# Tuning a nanobody against a Paenibacillus DUF1292 protein

The target is a DUF1292 domain-containing protein from Paenibacillus: MTEQNSSQELKEVHIQQAQMTRDENGAYLGQVVFGVDGQSSIYEITFHSKKGKEWDYSLHFAGEPRLEEEMLQMDSWIEENDDLFDYLLDAAWSKLPE

The starting nanobody, numbered sequentially rather than by an antibody scheme, is: QVQLQESGGGLVQPGGSLRLSCAASGDILRFRIMGWYRQSPGKQRELVATIKDKGIRRHVYSVKGRFTISRENAKNAWYLQMNSLKPEDTGVYYCHARDYYKRESWGQGTQVTVSS

Modelled complex:
């Protein structure tokens, strides 16, 4: 059974850890550790926002660097795909305490 | 073709700060992604930071918390504020932009040297 295009692509991403906290100034600090079907690399994306509206993110290998080509592809994928960005951010956001 | 021109590079001591500017010859609202890359001697050019048309910023891990990309649409410019500079930040910094048709524009580069 075939699945819808963008929904299919998000199913290839597997969240391993997710969290969101607030610092002493009330800013949001998020983290998601995830893997991708067909890749050996595990990634960490971190999120920061002073008020929860404008977001900054950073992408990093979670552990030993594997393949630089995979990082380049992941960078491009997140940068070009707002649904993927939102999916990762929502995973972190859902872990915000009360 | 939109022309990009960097300014603000120079020599600075470790722990110091610099602010790079990228001036575009045309309306930057045409760009989907604006950014900064750098190239250290003997290494490949690498991404440093981007800002998307929707305002989402990205910084590579090695500069997270130290560098901040920003833009000023009215001035057709974007910036890289570089704080807490380290010797490993030394290199030629290029501004870069990509439009909605994935056509790219590059600046000529500005040298940043972090040395005691």
């Amino acid at each position: 059974m075939t699945e819808q295009n963008s929904s299919q692509e998000l199913k290839e991403v597997h969240i391993q850890q997710a969290q969101m906290t607030r610092d002493e100034n009330g800013a949001y600090l998020g983290q998601v550790v995830f893997g991708v079907d067909g890749q050996s690399s595990i990634y960490e994306i971190t999120f920061h926002s002073k008020k929860g509206k404008e977001w900054d993110y950073s992408l990093h290998f979670a552990g030993e660097p594997r393949l630089e080509e995979e990082m380049l592809q992941m960078d491009s994928w997140i940068e070009e795909n707002d649904d993927l960005f939102d999916y990762l951010l929502d995973a972190a956001w859902s872990k915000l305490p009360e | 073709q939109v022309q990009l021109q960097e300014s603000g590079g120079g020599l600075v001591q470790p722990g110091g700060s610099l602010r790079l500017s990228c001036a575009a010859s045309g309306d930057i609202l045409r760009f989907r992604i604006m950014g900064w890359y750098r190239q250290s001697p003997g290494k490949q050019r690498e991404l440093v930071a981007t800002i998307k048309d929707k305002g989402i910023r990205r910084h590579v891990y090695s500069v997270k918390g130290r560098f901040t990309i920003s833009r000023e649409n009215a001035k057709n410019a974007w910036y890289l504020q570089m704080n807490s500079l380290k010797p490993e930040d030394t290199g030629v910094y290029y501004c870069h932009a990509r439009d909605y048709y994935k056509r790219e524009s590059w600046g000529q580069g500005t040298q940043v040297t972090v040395s005691s």

Every structure and outcome here is a computer prediction, and nothing has been measured in a lab.

## 1. I56H/R57K

Swapping these two neighbours in the nanobody's CDR2 gives a mutant that is expected to be a stronger binder than the start. The old I56 rests against the target's Y57 and F85. Histidine gives up Y57, keeps F85 and adds a hydrogen bond to the backbone of the target's W55, which isoleucine's side chain cannot make.

Next door, the nanobody's K57 does what arginine did, lying against the target's D56 and pairing backbone to backbone with its W55 and Y57. The new hydrogen bond is a plausible source of the gain, but this mutant cannot separate the two swaps. Both carry forward.

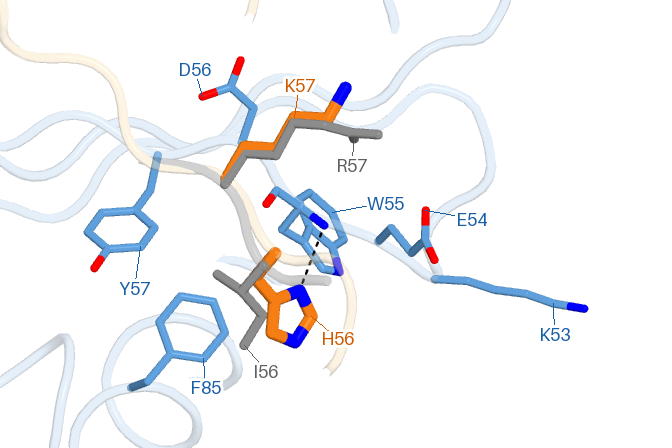
The I56H/R57K swaps beside the target's W55, D56, Y57 and F85, with old side chains in gray, new ones in orange and target residues in blue. The close-ups each come from a single predicted structure, whose polar contacts are dashed; the text follows the consensus of the predictions, so the two can differ.

## 2. I33N/H56Q

This pair, in CDR1 and CDR2, is expected to bind much more weakly than the best design so far. Before the swaps, the nanobody's I33 leans on the target's E79, while its H56 touches the target's F85 and bonds to the W55 backbone.

The mutant has no reliable predicted placement, so there are no new contacts to compare. Trading a greasy side chain and a ring for two amides may cost packing, but either swap could be responsible. Neither is kept.

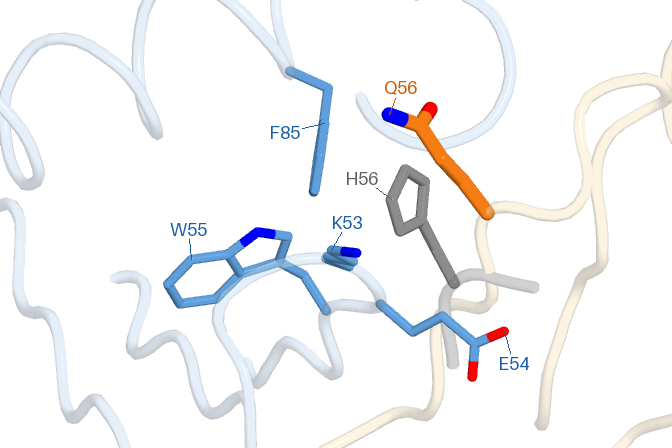
The H56Q swap near the target's K53, E54, W55 and F85.

## 3. R32G

Predicted binding stays about the same when this CDR1 arginine becomes glycine. The nanobody's R32 forms salt bridges with the target's E80 and D82, whereas glycine makes no lasting contact. In CDR3, R98 also switches its salt bridge from the target's E80 to E79.

Two lost salt bridges might sound costly, but the nanobody has other positive side chains at this acidic helix, which may make R32 dispensable. With nothing gained, the arginine stays.

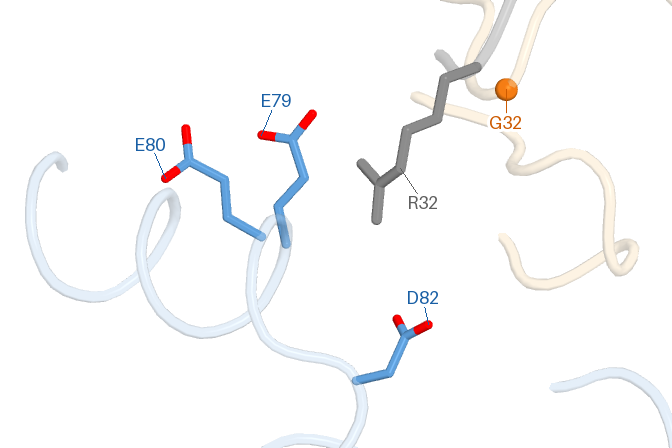
The R32G swap with the target's E79, E80 and D82.

## 4. H59F

Phenylalanine at this CDR2 position is expected to make a stronger binder. The nanobody's H59 hydrogen-bonds to the target's D56, and F59 packs against that residue instead. The backbone hydrogen bonds to the target's Y57 and S58 survive.

A flat, nonpolar ring covering the target's strand seems to be worth more here than a polar bond that must compete with water. F59 joins the best design so far.

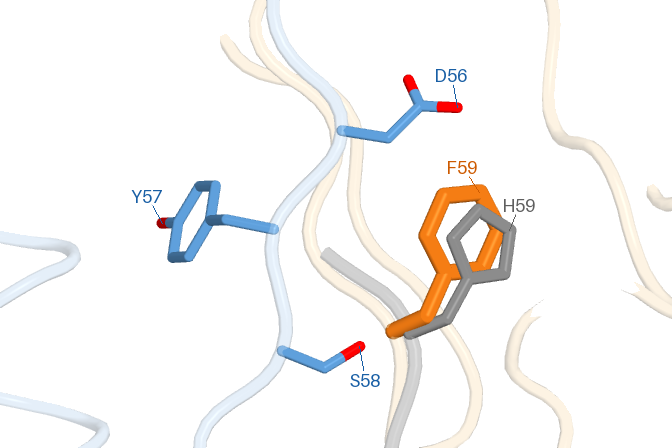
The H59F swap next to the target's D56, Y57 and S58.

## 5. R58K

A stronger binder is also expected from this conservative CDR2 swap. The nanobody's R58 lies against the target's Y57, D75 and E79, forms salt bridges with both acids and hydrogen-bonds to the D75 backbone. Lysine keeps both salt bridges and the packing on Y57 and D75, but loses the backbone bond and the packing on E79.

The contacts alone do not explain the gain. Perhaps lysine's smaller tip fits more easily between the target's strand and helix. K58 is kept.

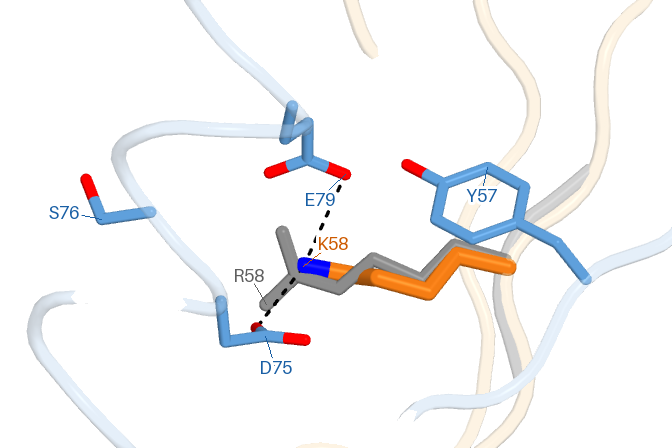
The R58K swap among the target's Y57, D75, S76 and E79.

## 6. R32K/K58R

With lysine in CDR1 and arginine back in CDR2, the mutant is expected to be a far weaker binder. The nanobody's K32 still pairs with the target's D82 but drops E80. Its R58 packs on the target's Y57 and D75 as lysine did, but keeps only the D75 salt bridge and loses E79.

Undoing mutant 5 probably accounts for some of the drop. The lost E80 bridge is a poor explanation for the rest, since R32G loses it too with little effect. Both swaps are discarded.

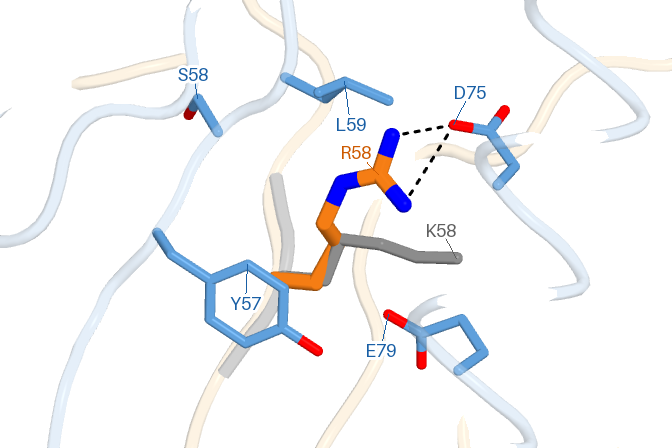
The K58R swap with the target's Y57, D75 and E79 nearby.

## 7. K57R

Restoring the original arginine at this CDR2 position yields an expected stronger binder. Like lysine, the nanobody's R57 pairs its backbone with the target's W55 and Y57 and packs on D56. It now also forms a salt bridge with D56, probably helped by its longer reach and broad charged tip.

The starting design has arginine here without that bridge, so the surrounding swaps may matter. The result also hints that I56H drives the gain in mutant 1, though the background has since changed. R57 carries forward.

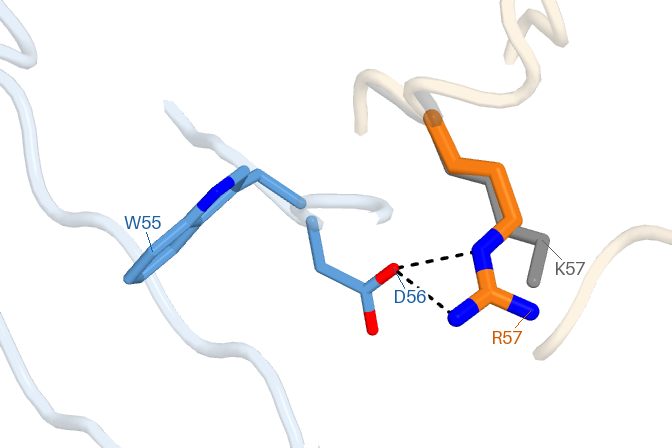
The K57R swap beside the target's W55 and D56.

## 8. R57V

Valine in the same place is expected to leave a much weaker binder. The backbone pairing and the packing on the target's D56 remain, but the salt bridge is gone. A new hydrogen bond from the nanobody's R32 to the target's E79 backbone does not make up for it.

Lysine also lacks the bridge yet costs less, which suggests that a long, positive side chain near D56 helps even without a direct pairing. The arginine stays.

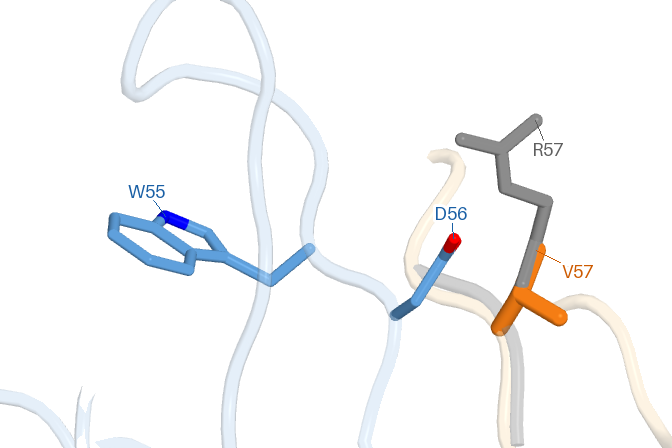
The R57V swap beside the target's W55 and D56.

## 9. F59W

The larger ring is expected to bind far more weakly than the best design so far. While the nanobody's F59 packs only on the target's D56, tryptophan spreads across D56, Y57 and S58, with the backbone hydrogen bonds intact.

Nothing in those contacts accounts for the loss. The extra bulk may strain the fit between the paired strands, and touching more of the target need not mean fitting it better. F59 remains.

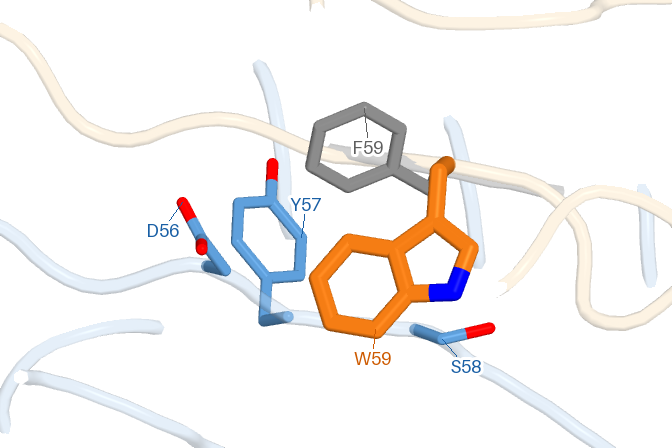
The F59W swap along the target's D56, Y57 and S58.

## 10. F59D

A much weaker binder is expected with aspartate here. Where the ring packed on the target's D56, one negative charge now sits close to another. The backbone pairing with the target's Y57 holds, but the bond to S58 is lost.

Elsewhere, the nanobody's R57 stops packing on the target's D56, and its framework K64 loses a hydrogen bond to the target's T46. Repulsion probably loosens this whole stretch, and the swap is dropped.

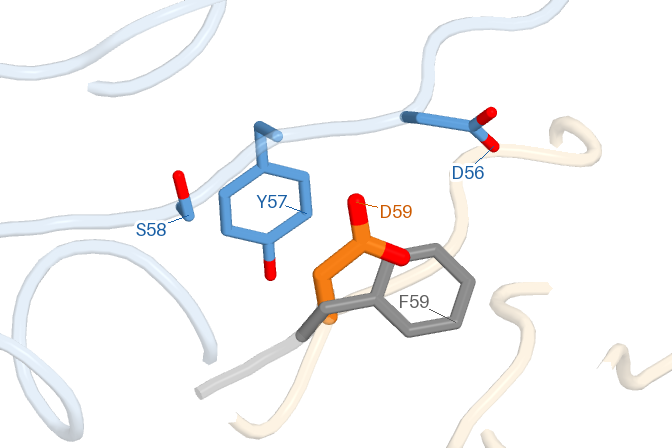
The F59D swap along the target's D56, Y57 and S58.

## 11. G55H

Replacing this CDR2 glycine with histidine is expected to weaken binding sharply. The nanobody's G55 only grazes the target's E54, and histidine packs against it, so the contacts offer no obvious reason for the drop.

Glycine can adopt backbone angles that are awkward for other residues. CDR2 may need that freedom to turn and line up positions 56 to 59 with the target. G55 stays.

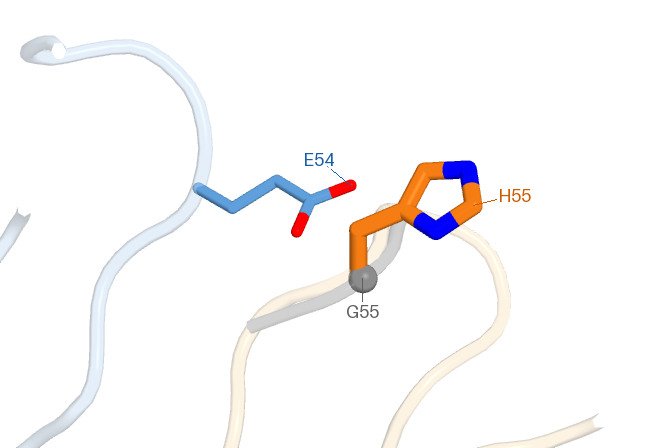
The G55H swap near the target's E54.

## 12. F59L

With leucine, the mutant is expected to be a weaker binder, though it falls less than with tryptophan or aspartate. The nanobody's L59 keeps the backbone bonds to the target's Y57 and S58 but no longer packs on D56.

Being hydrophobic is apparently not enough. Phenylalanine seems to offer the reach and flat face to cover D56 without tryptophan's bulk, and it keeps its place.

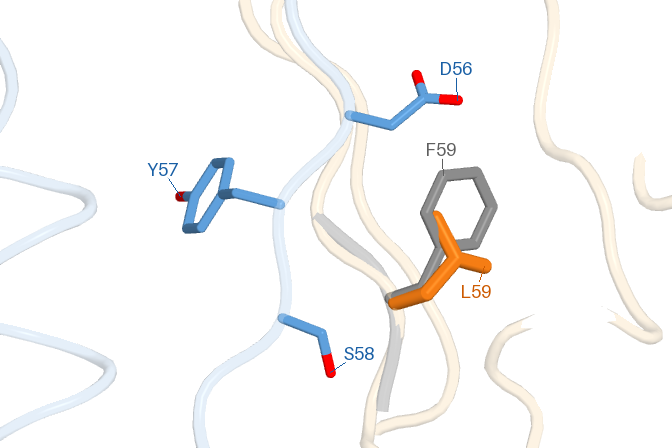
The F59L swap along the target's D56, Y57 and S58.

## 13. G55F

This mutant is expected to bind much more weakly. The glycine's light touch on the target's E54 gives way to a complex too uncertain to read contacts from.

As with histidine, the ring may crowd the target's loop or distort the nanobody's own turn. The swap is not kept.

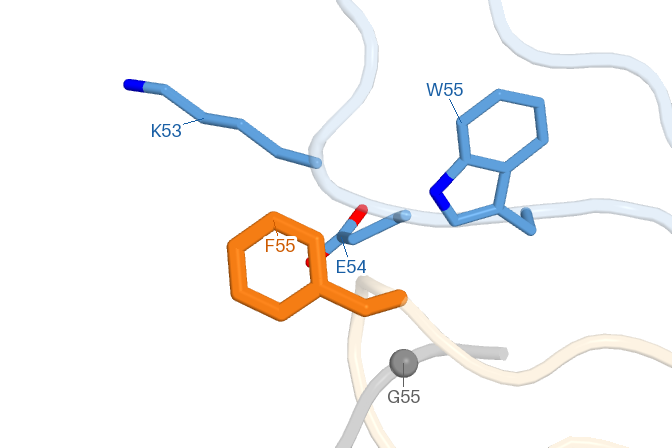
The G55F swap, with the mutant overlaid on the earlier design's pose, near the target's K53, E54 and W55.

## 14. R57F

An aromatic ring in place of the CDR2 arginine makes for an expected far weaker binder. The nanobody's R57 supplies backbone pairing and a salt bridge to the target's D56, whereas the mutant cannot be placed on the target with confidence.

Phenylalanine has no charge to offer D56, so what suits position 59 apparently does not transfer two residues along. R57 is retained.

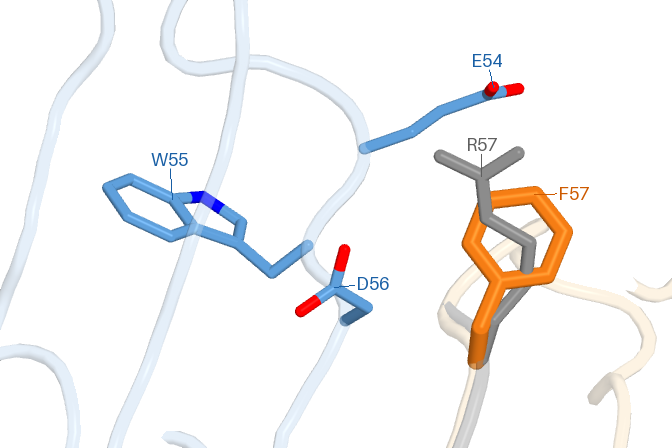
The R57F swap near the target's E54, W55 and D56.

## 15. G55R

Arginine at the glycine position is expected to give a much weaker binder. The nanobody's R55 packs on the target's E54, which glycine hardly reaches, but forms no salt bridge despite the opposite charges.

Polar, nonpolar and charged replacements all fare badly, which points to backbone shape or space rather than side-chain chemistry. The glycine stays.

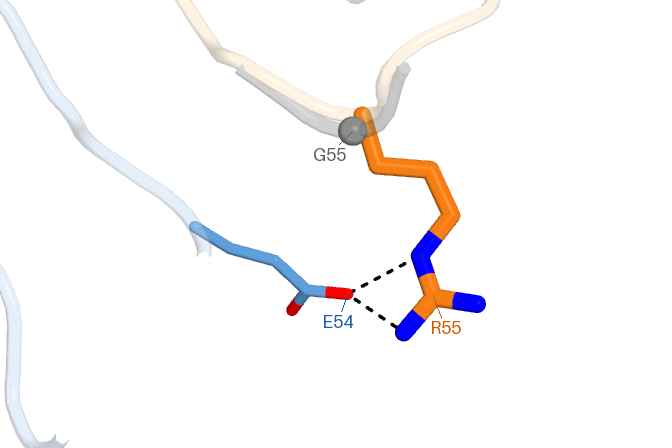
The G55R swap near the target's E54.

## 16. R57Y

Tyrosine, too, is expected to bind far more weakly than the best design so far. No dependable arrangement emerges, so the fate of the arginine's backbone pairing with the target's W55 and Y57 is unknown.

A hydroxyl could in principle hydrogen-bond to the target's D56, but it seems no substitute for a flexible, positive side chain. The swap is set aside.

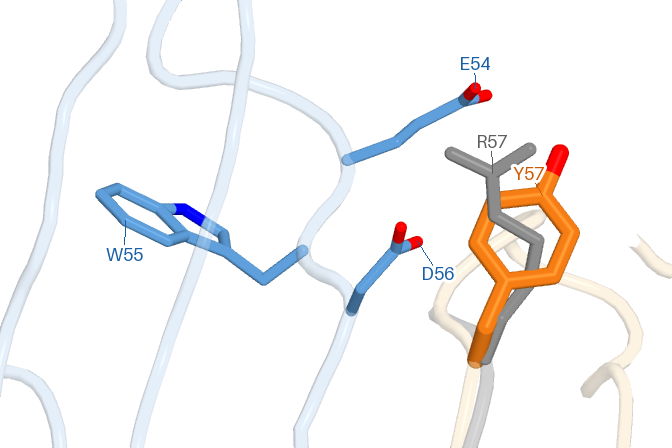
The R57Y swap, with the mutant overlaid on the earlier design's pose, near the target's E54, W55 and D56.

## What this target wants

The best design overall is mutant 7, which differs from the start by I56H/R58K/H59F. It is expected to be a far stronger binder than the starting nanobody, and its interface is predicted with confidence.

Its sequence is: QVQLQESGGGLVQPGGSLRLSCAASGDILRFRIMGWYRQSPGKQRELVATIKDKGHRKFVYSVKGRFTISRENAKNAWYLQMNSLKPEDTGVYYCHARDYYKRESWGQGTQVTVSS

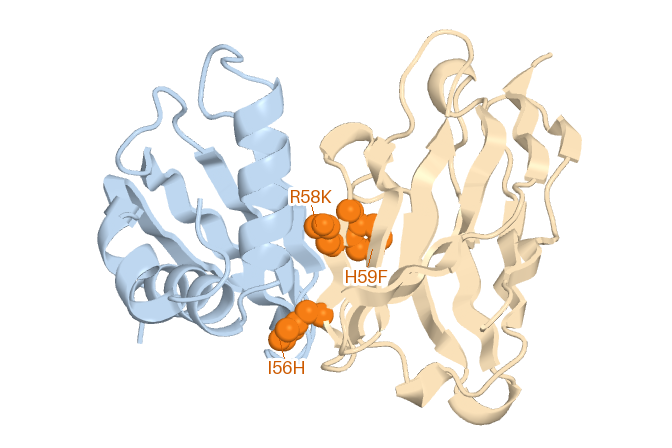
The final complex, with the target in pale blue, the nanobody in pale orange and the side chains that differ from the start as orange spheres.

The predictions favor a CDR2 that pairs its backbone with the target's W55 to S58. Along that stretch of the nanobody, they favor glycine at 55, arginine at 57 to pair with the target's D56, lysine at 58 to bridge its D75 and E79, and phenylalanine at 59 to cover D56. Histidine at 56 bonds to the target's W55 backbone and packs on W55 and F85, though it is never swapped alone.

The target's acidic helix is met by the nanobody's positive K52, K54 and R98, with I33 and T50 against the target's E79. None of these is tested alone, and the nanobody's R32 appears optional. The predictions argue against adding a side chain at the nanobody's position 55, putting an uncharged one at 57, or replacing the ring at 59 with something bulkier, aliphatic or acidic.